# Side-chain recognition between a minibinder and a CheB methylesterase domain

The target was the CheB-type methylesterase domain of protein-glutamate methylesterase/protein-glutamine glutaminase 2 from Pseudomonas fluorescens.

Target sequence: PAPKRKAYKLVAIGTSTGGPVALQRVLTQLPANFPAPIVLIQHMPAAFTKAFAERLDKLCRISVKEAEDGDILRPGLALLAPGGKQMMVDGRGAVKILPGDERLNYKPCVDITFGSAAKSYSDKVLAVVLTGMGADGREGARLLKQGGSAVWAQDEASCVIYGMPMAIVKANLADAVYSLDDIGRHLVE

Starting binder sequence: MRTWRARAYALKKPDTYILEVWDEEDEIWKGFVVTAQPEDDVSFDDLAKGEQVVPQATLEKIILR

In silico complex, binder last:
Amino acid sequence: PAPKRKAYKLVAIGTSTGGPVALQRVLTQLPANFPAPIVLIQHMPAAFTKAFAERLDKLCRISVKEAEDGDILRPGLALLAPGGKQMMVDGRGAVKILPGDERLNYKPCVDITFGSAAKSYSDKVLAVVLTGMGADGREGARLLKQGGSAVWAQDEASCVIYGMPMAIVKANLADAVYSLDDIGRHLVE
Amino acid sequence: MRTWRARAYALKKPDTYILEVWDEEDEIWKGFVVTAQPEDDVSFDDLAKGEQVVPQATLEKIILR
């Protein structure tokens, strides 16, 4: 079924293994005036996230930067969670960057950002889960769905590692399942 | 110069690998899909046979291109 026409106030994208190529494929399709802020969570060591954001910024028509504490969410800007830390969205249109909890397996963690979005943005989030190992993002997606937000998953055929999107699909959380090449197009529509 | 533990697994597509980099903070391997090129400062055949220590600049060129 086609995604609904509701205007989302936030797009959140979670990825792991294979994610940098997948993010490039999706984000390069977006126009400079893309109407929603974007937050990006890629499992990646701290030393690499700034350079990755700078690379995406060079390739994309939207702006991309590594998130800093207090950065403001705005249309046409994607904020990439810094490696080694956690990124939350707050209810005032900004992000908070927090030290990682030793109990969490990933820094940054998709479930943390998705969960914060569920709390702060009600039914106004579109969450997209792309290729990656494991199930990070599933529990945050559950909270988003409970709040009325939408969740999309990358399809098996286009994934390098069909782990994180599979976890979404098997939990019956996906509102749509798309090939990687189609996701950017659907975001723009 | 920072270095990283790295290893690789060959995929079916020619010259294509999952390059894994050890993240000491998370205590987990982080994987990236890469295509080997002749100018790379590493041998992916060697990385597929066993873990190597690789400079950060080398990994950035491969992962972020």

All structures and outcomes described here were predicted by a model, and none was verified by measurement.

## L59H

Binder L59, in the second helix, lay against target F48 and was mutated to histidine. Predicted affinity fell far below that of the starting design, the initial running best. The candidate could not be placed confidently on the target. A polar imidazole was probably a poor substitute for leucine beside the phenyl ring.

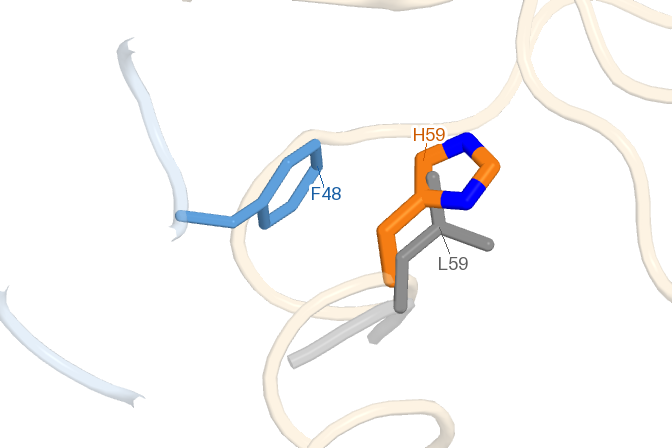
L59H beside target F48, with the old side chain gray, the new one orange and target residues blue, as in all close-ups. Dashes in these pictures mark polar contacts in a single prediction; only those that persist from model to model count as bonds in the text.

## E25L, D26P and E60D

In a binder loop, E25 made a backbone hydrogen bond to target K107. Its neighbor D26 packed against target Y106 and K107, forming a salt bridge with the lysine and a hydrogen bond to its backbone. Binder E60 touched target F48. Together, the mutations were predicted to be severely damaging. No reliable pose emerged, and although proline removed the salt-bridging carboxylate, no single mutation could be blamed.

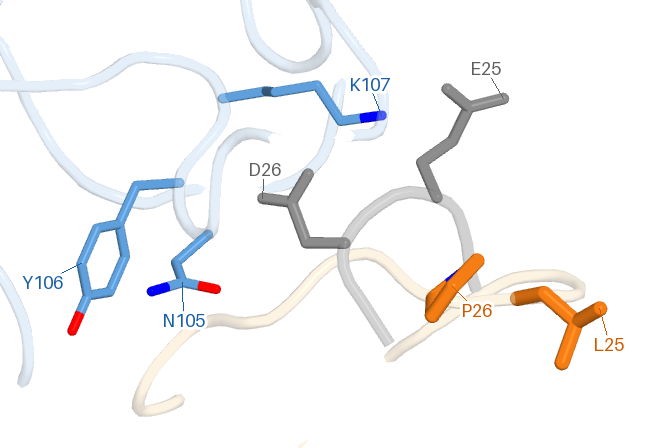
D26P and E25L near target N105, Y106 and K107.

## Q56G

Glycine replaced Q56, another second-helix residue resting on target F48. This candidate was expected to be a weaker binder. G56 only grazed the ring, and binder I28 lost target Y106, although E60 gained target A51. Removing the side chain probably cost packing and may have loosened the helix.

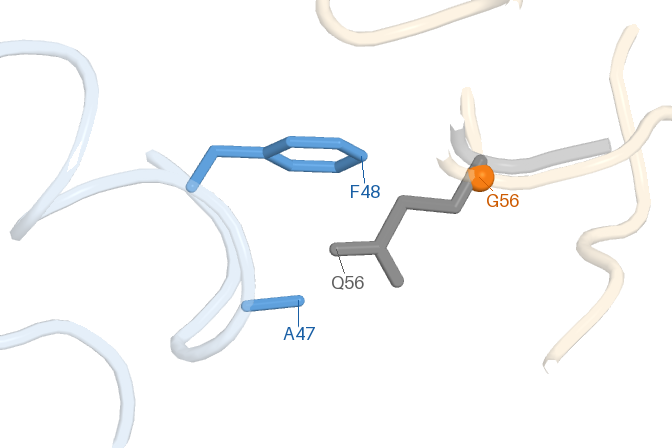
Q56G beside target A47 and F48.

## I18L, D26W and R65W

Binder I18, in the second strand, lightly touched target T17, V160 and I161. D26 held target Y106 and K107, while the terminal R65 brushed target R55. With all three mutated, predicted affinity was much lower. The binding arrangement was uncertain, so crowding by tryptophan and loss of the salt bridge remained only possibilities.

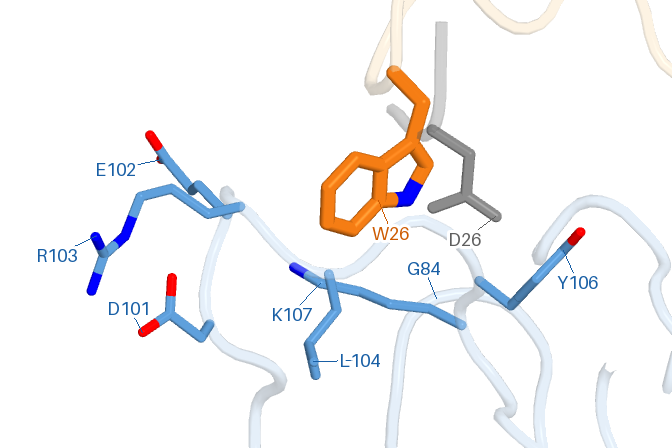
D26W amid target G84, L104, Y106, K107 and nearby residues.

## L64D

Binder L64, at the end of the second helix, packed against target A51 and F52 and made a backbone hydrogen bond to target R55. Aspartate here was predicted to impair binding. Only glancing contact with those residues remained, though binder I63 gained target F48. The nonpolar patch likely offered little compensation for desolvating a carboxylate.

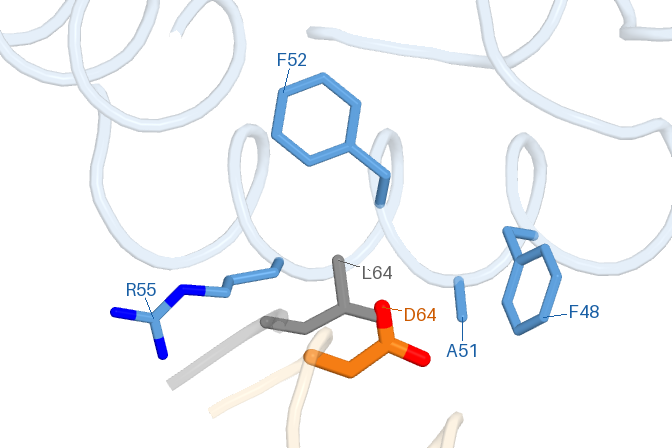
L64D facing target F48, A51, F52 and R55.

## K30D

This mutation reversed the charge of K30, which lay in the binder's third strand against target H43 and P45. Predicted affinity fell. D30 touched target M44 and P45 but not H43, and binder D26 lost target Y106. A short, charged side chain apparently covered this surface less well than lysine's long hydrocarbon stem.

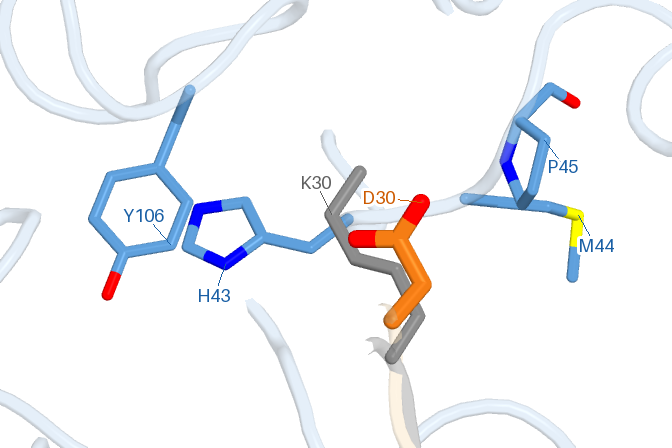
K30D with target H43, M44, P45 and Y106.

## R65N

The binder's last residue, R65, had only marginal contact with target R55. With asparagine in its place, predicted affinity was lower. N65 made similarly faint contact, so the contacts did not explain the loss.

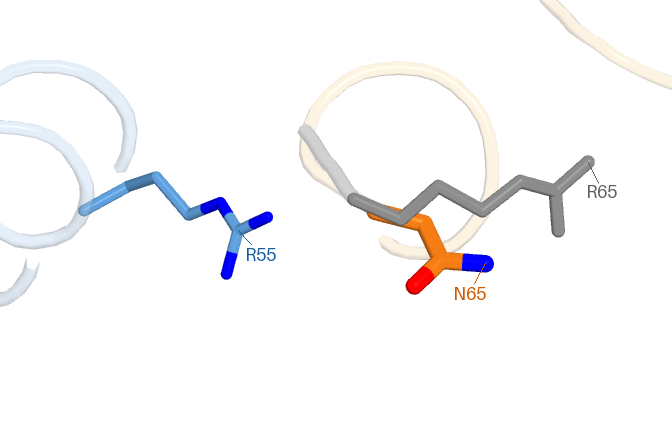
R65N near target R55.

## F32W

Binder F32, in the third strand, rested on target P20 and M44. Enlarging it to tryptophan was predicted to be damaging. The binder shifted, with W32 against target H43, M44 and P45. Binder L11 and K13 gained target M133 and I161, respectively, but W4 lost target P45 and F48, D23 lost P45, and K30 approached the like charge of target K107. The larger ring seemingly fitted only at its neighbors' expense.

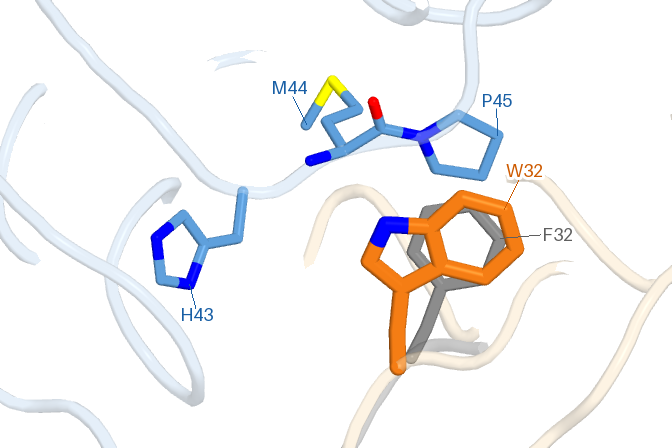
F32W with target H43, M44 and P45, the old binder superimposed on the new pose.

## V21S, E25L and I63V

Binder V21, in the second strand, and I63, in the second helix, both skimmed target F48, while E25 made its backbone hydrogen bond to target K107. The triple mutant was expected to be a far weaker binder. It had no dependable pose to explain why. E25L had appeared in another unfavorable combination but was never examined alone.

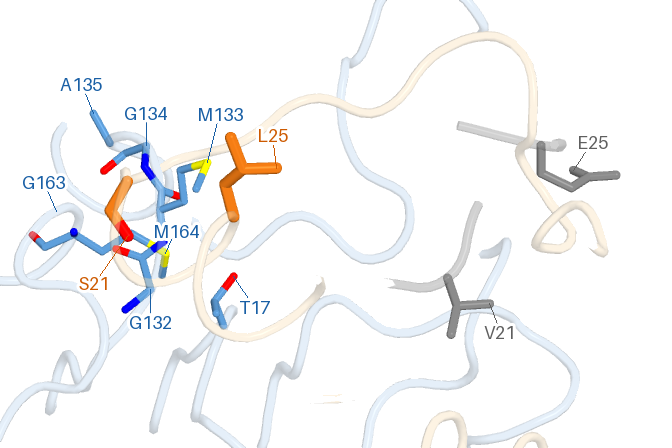
E25L and V21S superimposed on the earlier pose, with target residues including T17, M133 and M164.

## W4V

Valine replaced W4, whose indole extended from the binder's first strand across target P45, A47 and F48. Predicted affinity fell sharply. V4 scarcely reached F48, and binder I28 lost target Y106. Binder V21 and I63 gained packing with F48, and Q56 with target A47, but these contacts apparently could not replace a broad aromatic surface.

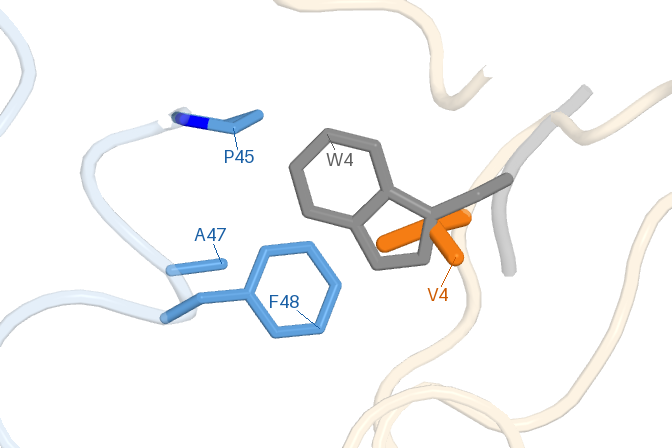
W4V opposite target P45, A47 and F48.

## F32Y, L64A and R65G

This candidate added a hydroxyl to F32, which touched target P20 and M44. It also shortened L64, which covered target A51 and F52, and stripped the side chain from R65 near target R55. The combination was predicted to impair binding greatly. No trustworthy placement was found. Lost nonpolar packing was plausible, but the individual effects were inseparable.

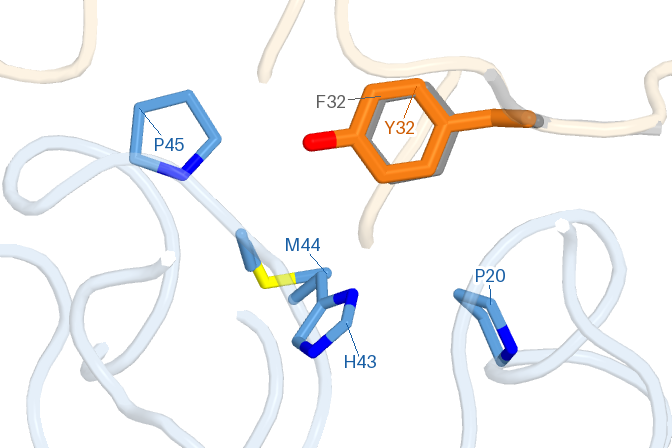
F32Y among target P20, H43, M44 and P45.

## I28R

Binder I28, in the third strand, packed against target Y106 and was mutated to arginine. Predicted affinity rose substantially, and this candidate replaced the starting design as the running best. R28 kept the tyrosine contact and added hydrogen bonds to the backbone of target R103 and N105. Arginine probably suited this loop because its stem could pack while its guanidinium reached backbone carbonyls.

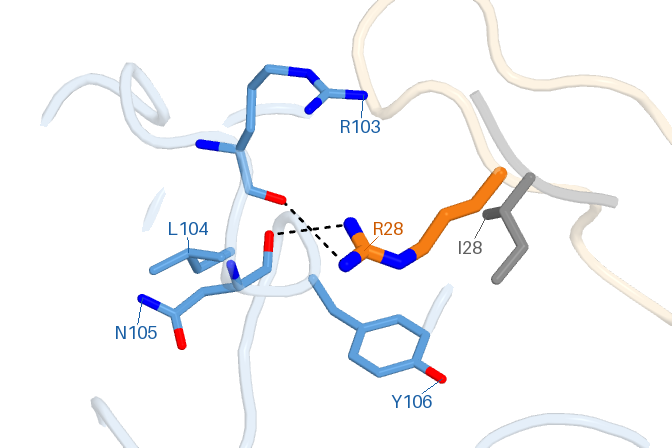
I28R alongside target R103, L104, N105 and Y106.

## D26Q

In the new running best, D26 touched target Y106 and K107 and hydrogen-bonded to the K107 backbone. Glutamine was expected to give a weaker binder. Q26 retained the K107 interactions but lost Y106, while binder R28 lost its bond to target N105 and K30 lost target H43. The longer side chain may have unsettled neighboring contacts.

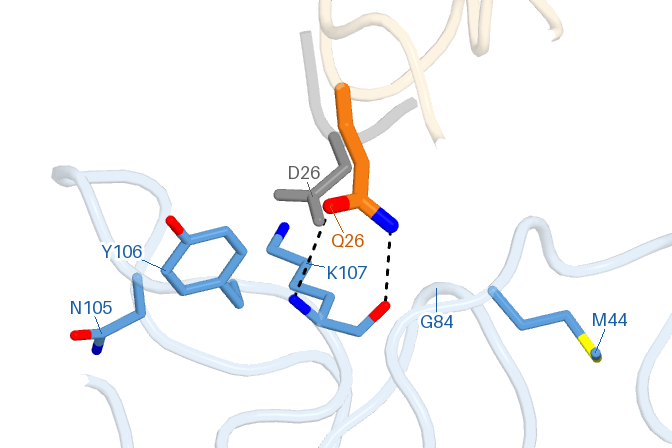
D26Q with target M44, G84, N105, Y106 and K107.

## G31S

Binder G31, in the third strand, lay at the fringe of target S16, T17 and G18. Serine was predicted to be tolerated, with affinity about unchanged, and the running best stood. S31 packed against T17 while binder F32 lost contact with target P45, perhaps an even exchange.

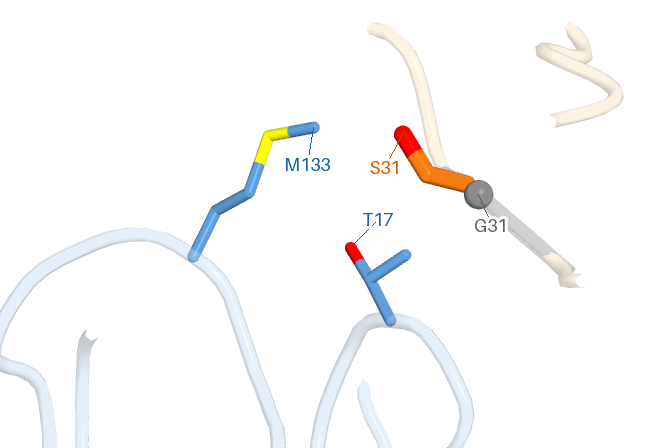
G31S near target T17 and M133.

## E60L

Leucine replaced E60, which leaned on target F48 from the second helix. The mutation was predicted to be advantageous and joined I28R in the running best. L60 kept the contact, and binder F32 and I63 now also packed against F48. Exchanging a carboxylate for hydrocarbon likely allowed a snugger nonpolar enclosure of the ring.

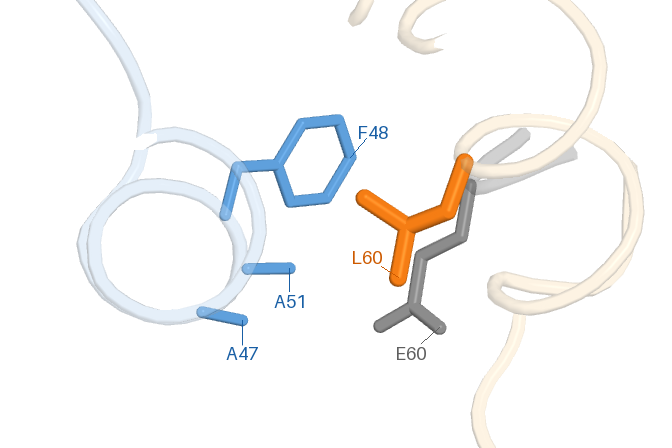
E60L beside target A47, F48 and A51.

## D26Q, K30F and G31S

Before these mutations, binder D26 engaged target Y106 and K107, K30 lay across target H43, M44 and P45, and G31 grazed the target loop around T17. Predicted affinity was higher with the three together, and all were carried forward.

F30 kept the lysine's contacts and added target Y106. Q26 held target K107, and S31 packed against T17, which binder I18 no longer did. The phenyl ring may have supplied the Y106 contact that glutamine gave up. However, K30F was never tried alone, so the gain could be assigned only to the combination.

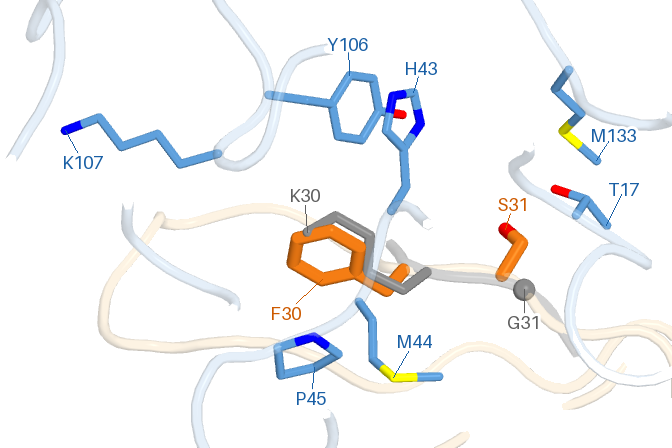
K30F and G31S with target residues including T17, H43, M44, P45 and Y106.

## P55S

Binder P55, in the fourth strand, had no consistent contact with the target. Mutation to serine left predicted affinity essentially level and was not retained. S55 likewise stayed clear of the interface, which probably explained the indifference.

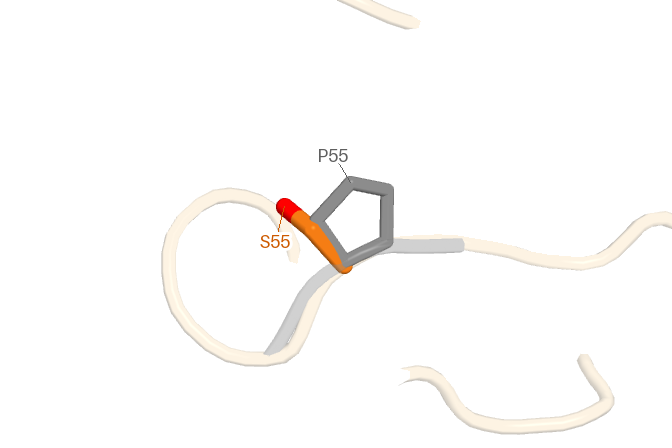
P55S, with no target residue close enough to draw.

## L11V

Valine replaced L11, a binder loop residue just within reach of target V160. The change was predicted to be tolerated without benefit, and the running best was kept. V11 made no persistent contact, while binder I18 gained target I161. The leucine had apparently contributed little.

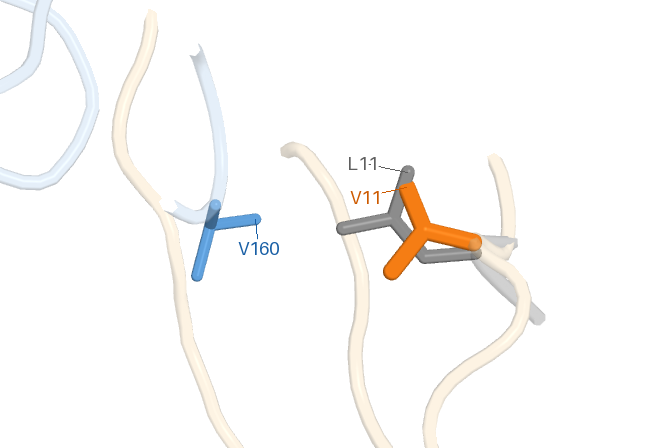
L11V near target V160.

## The final design

The best design overall carried D26Q, I28R, K30F, G31S and E60L. Its interface was modelled with confidence, and its predicted affinity was far higher than that of the start.

Final binder sequence: MRTWRARAYALKKPDTYILEVWDEEQERWFSFVVTAQPEDDVSFDDLAKGEQVVPQATLLKIILR

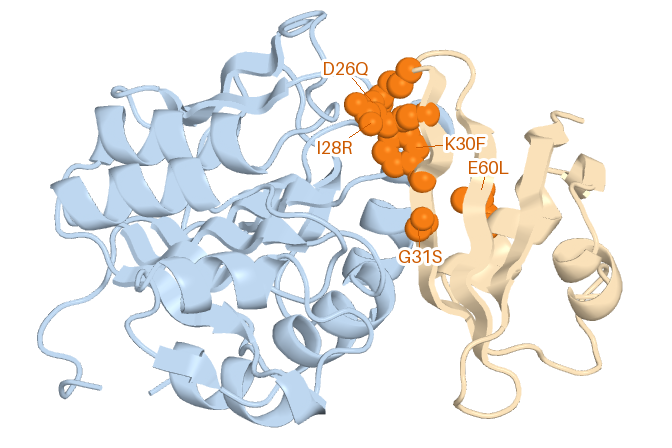
The final complex, with the target pale blue, the binder pale orange and side chains that differ from the start as orange spheres.

## What the predictions favored

The predictions favored a largely nonpolar enclosure of target F48, built from binder W4, F32, Q56, L59, L60 and I63. Position 4 called for a broad aromatic ring that also covered target P45 and A47, whereas position 32 preferred phenylalanine to tryptophan. Leucine suited positions 59 and 60, as well as position 64 against target A51 and F52.

Along the target loop from L104 to K107, the preference was for packing combined with hydrogen bonds to the backbone. Arginine at binder position 28 supplied both. Glutamine at 26 was favored only in company with F30 and S31, with F30 spanning target H43, M44, P45 and Y106. Binder S31 and V33 covered target T17, and D23 touched target P45, although V33 and D23 were never varied.

The changes to avoid were smaller side chains at binder positions 4 and 56, histidine at 59, aspartate at 30 or 64, tryptophan at 32 and, for unclear reasons, asparagine at 65.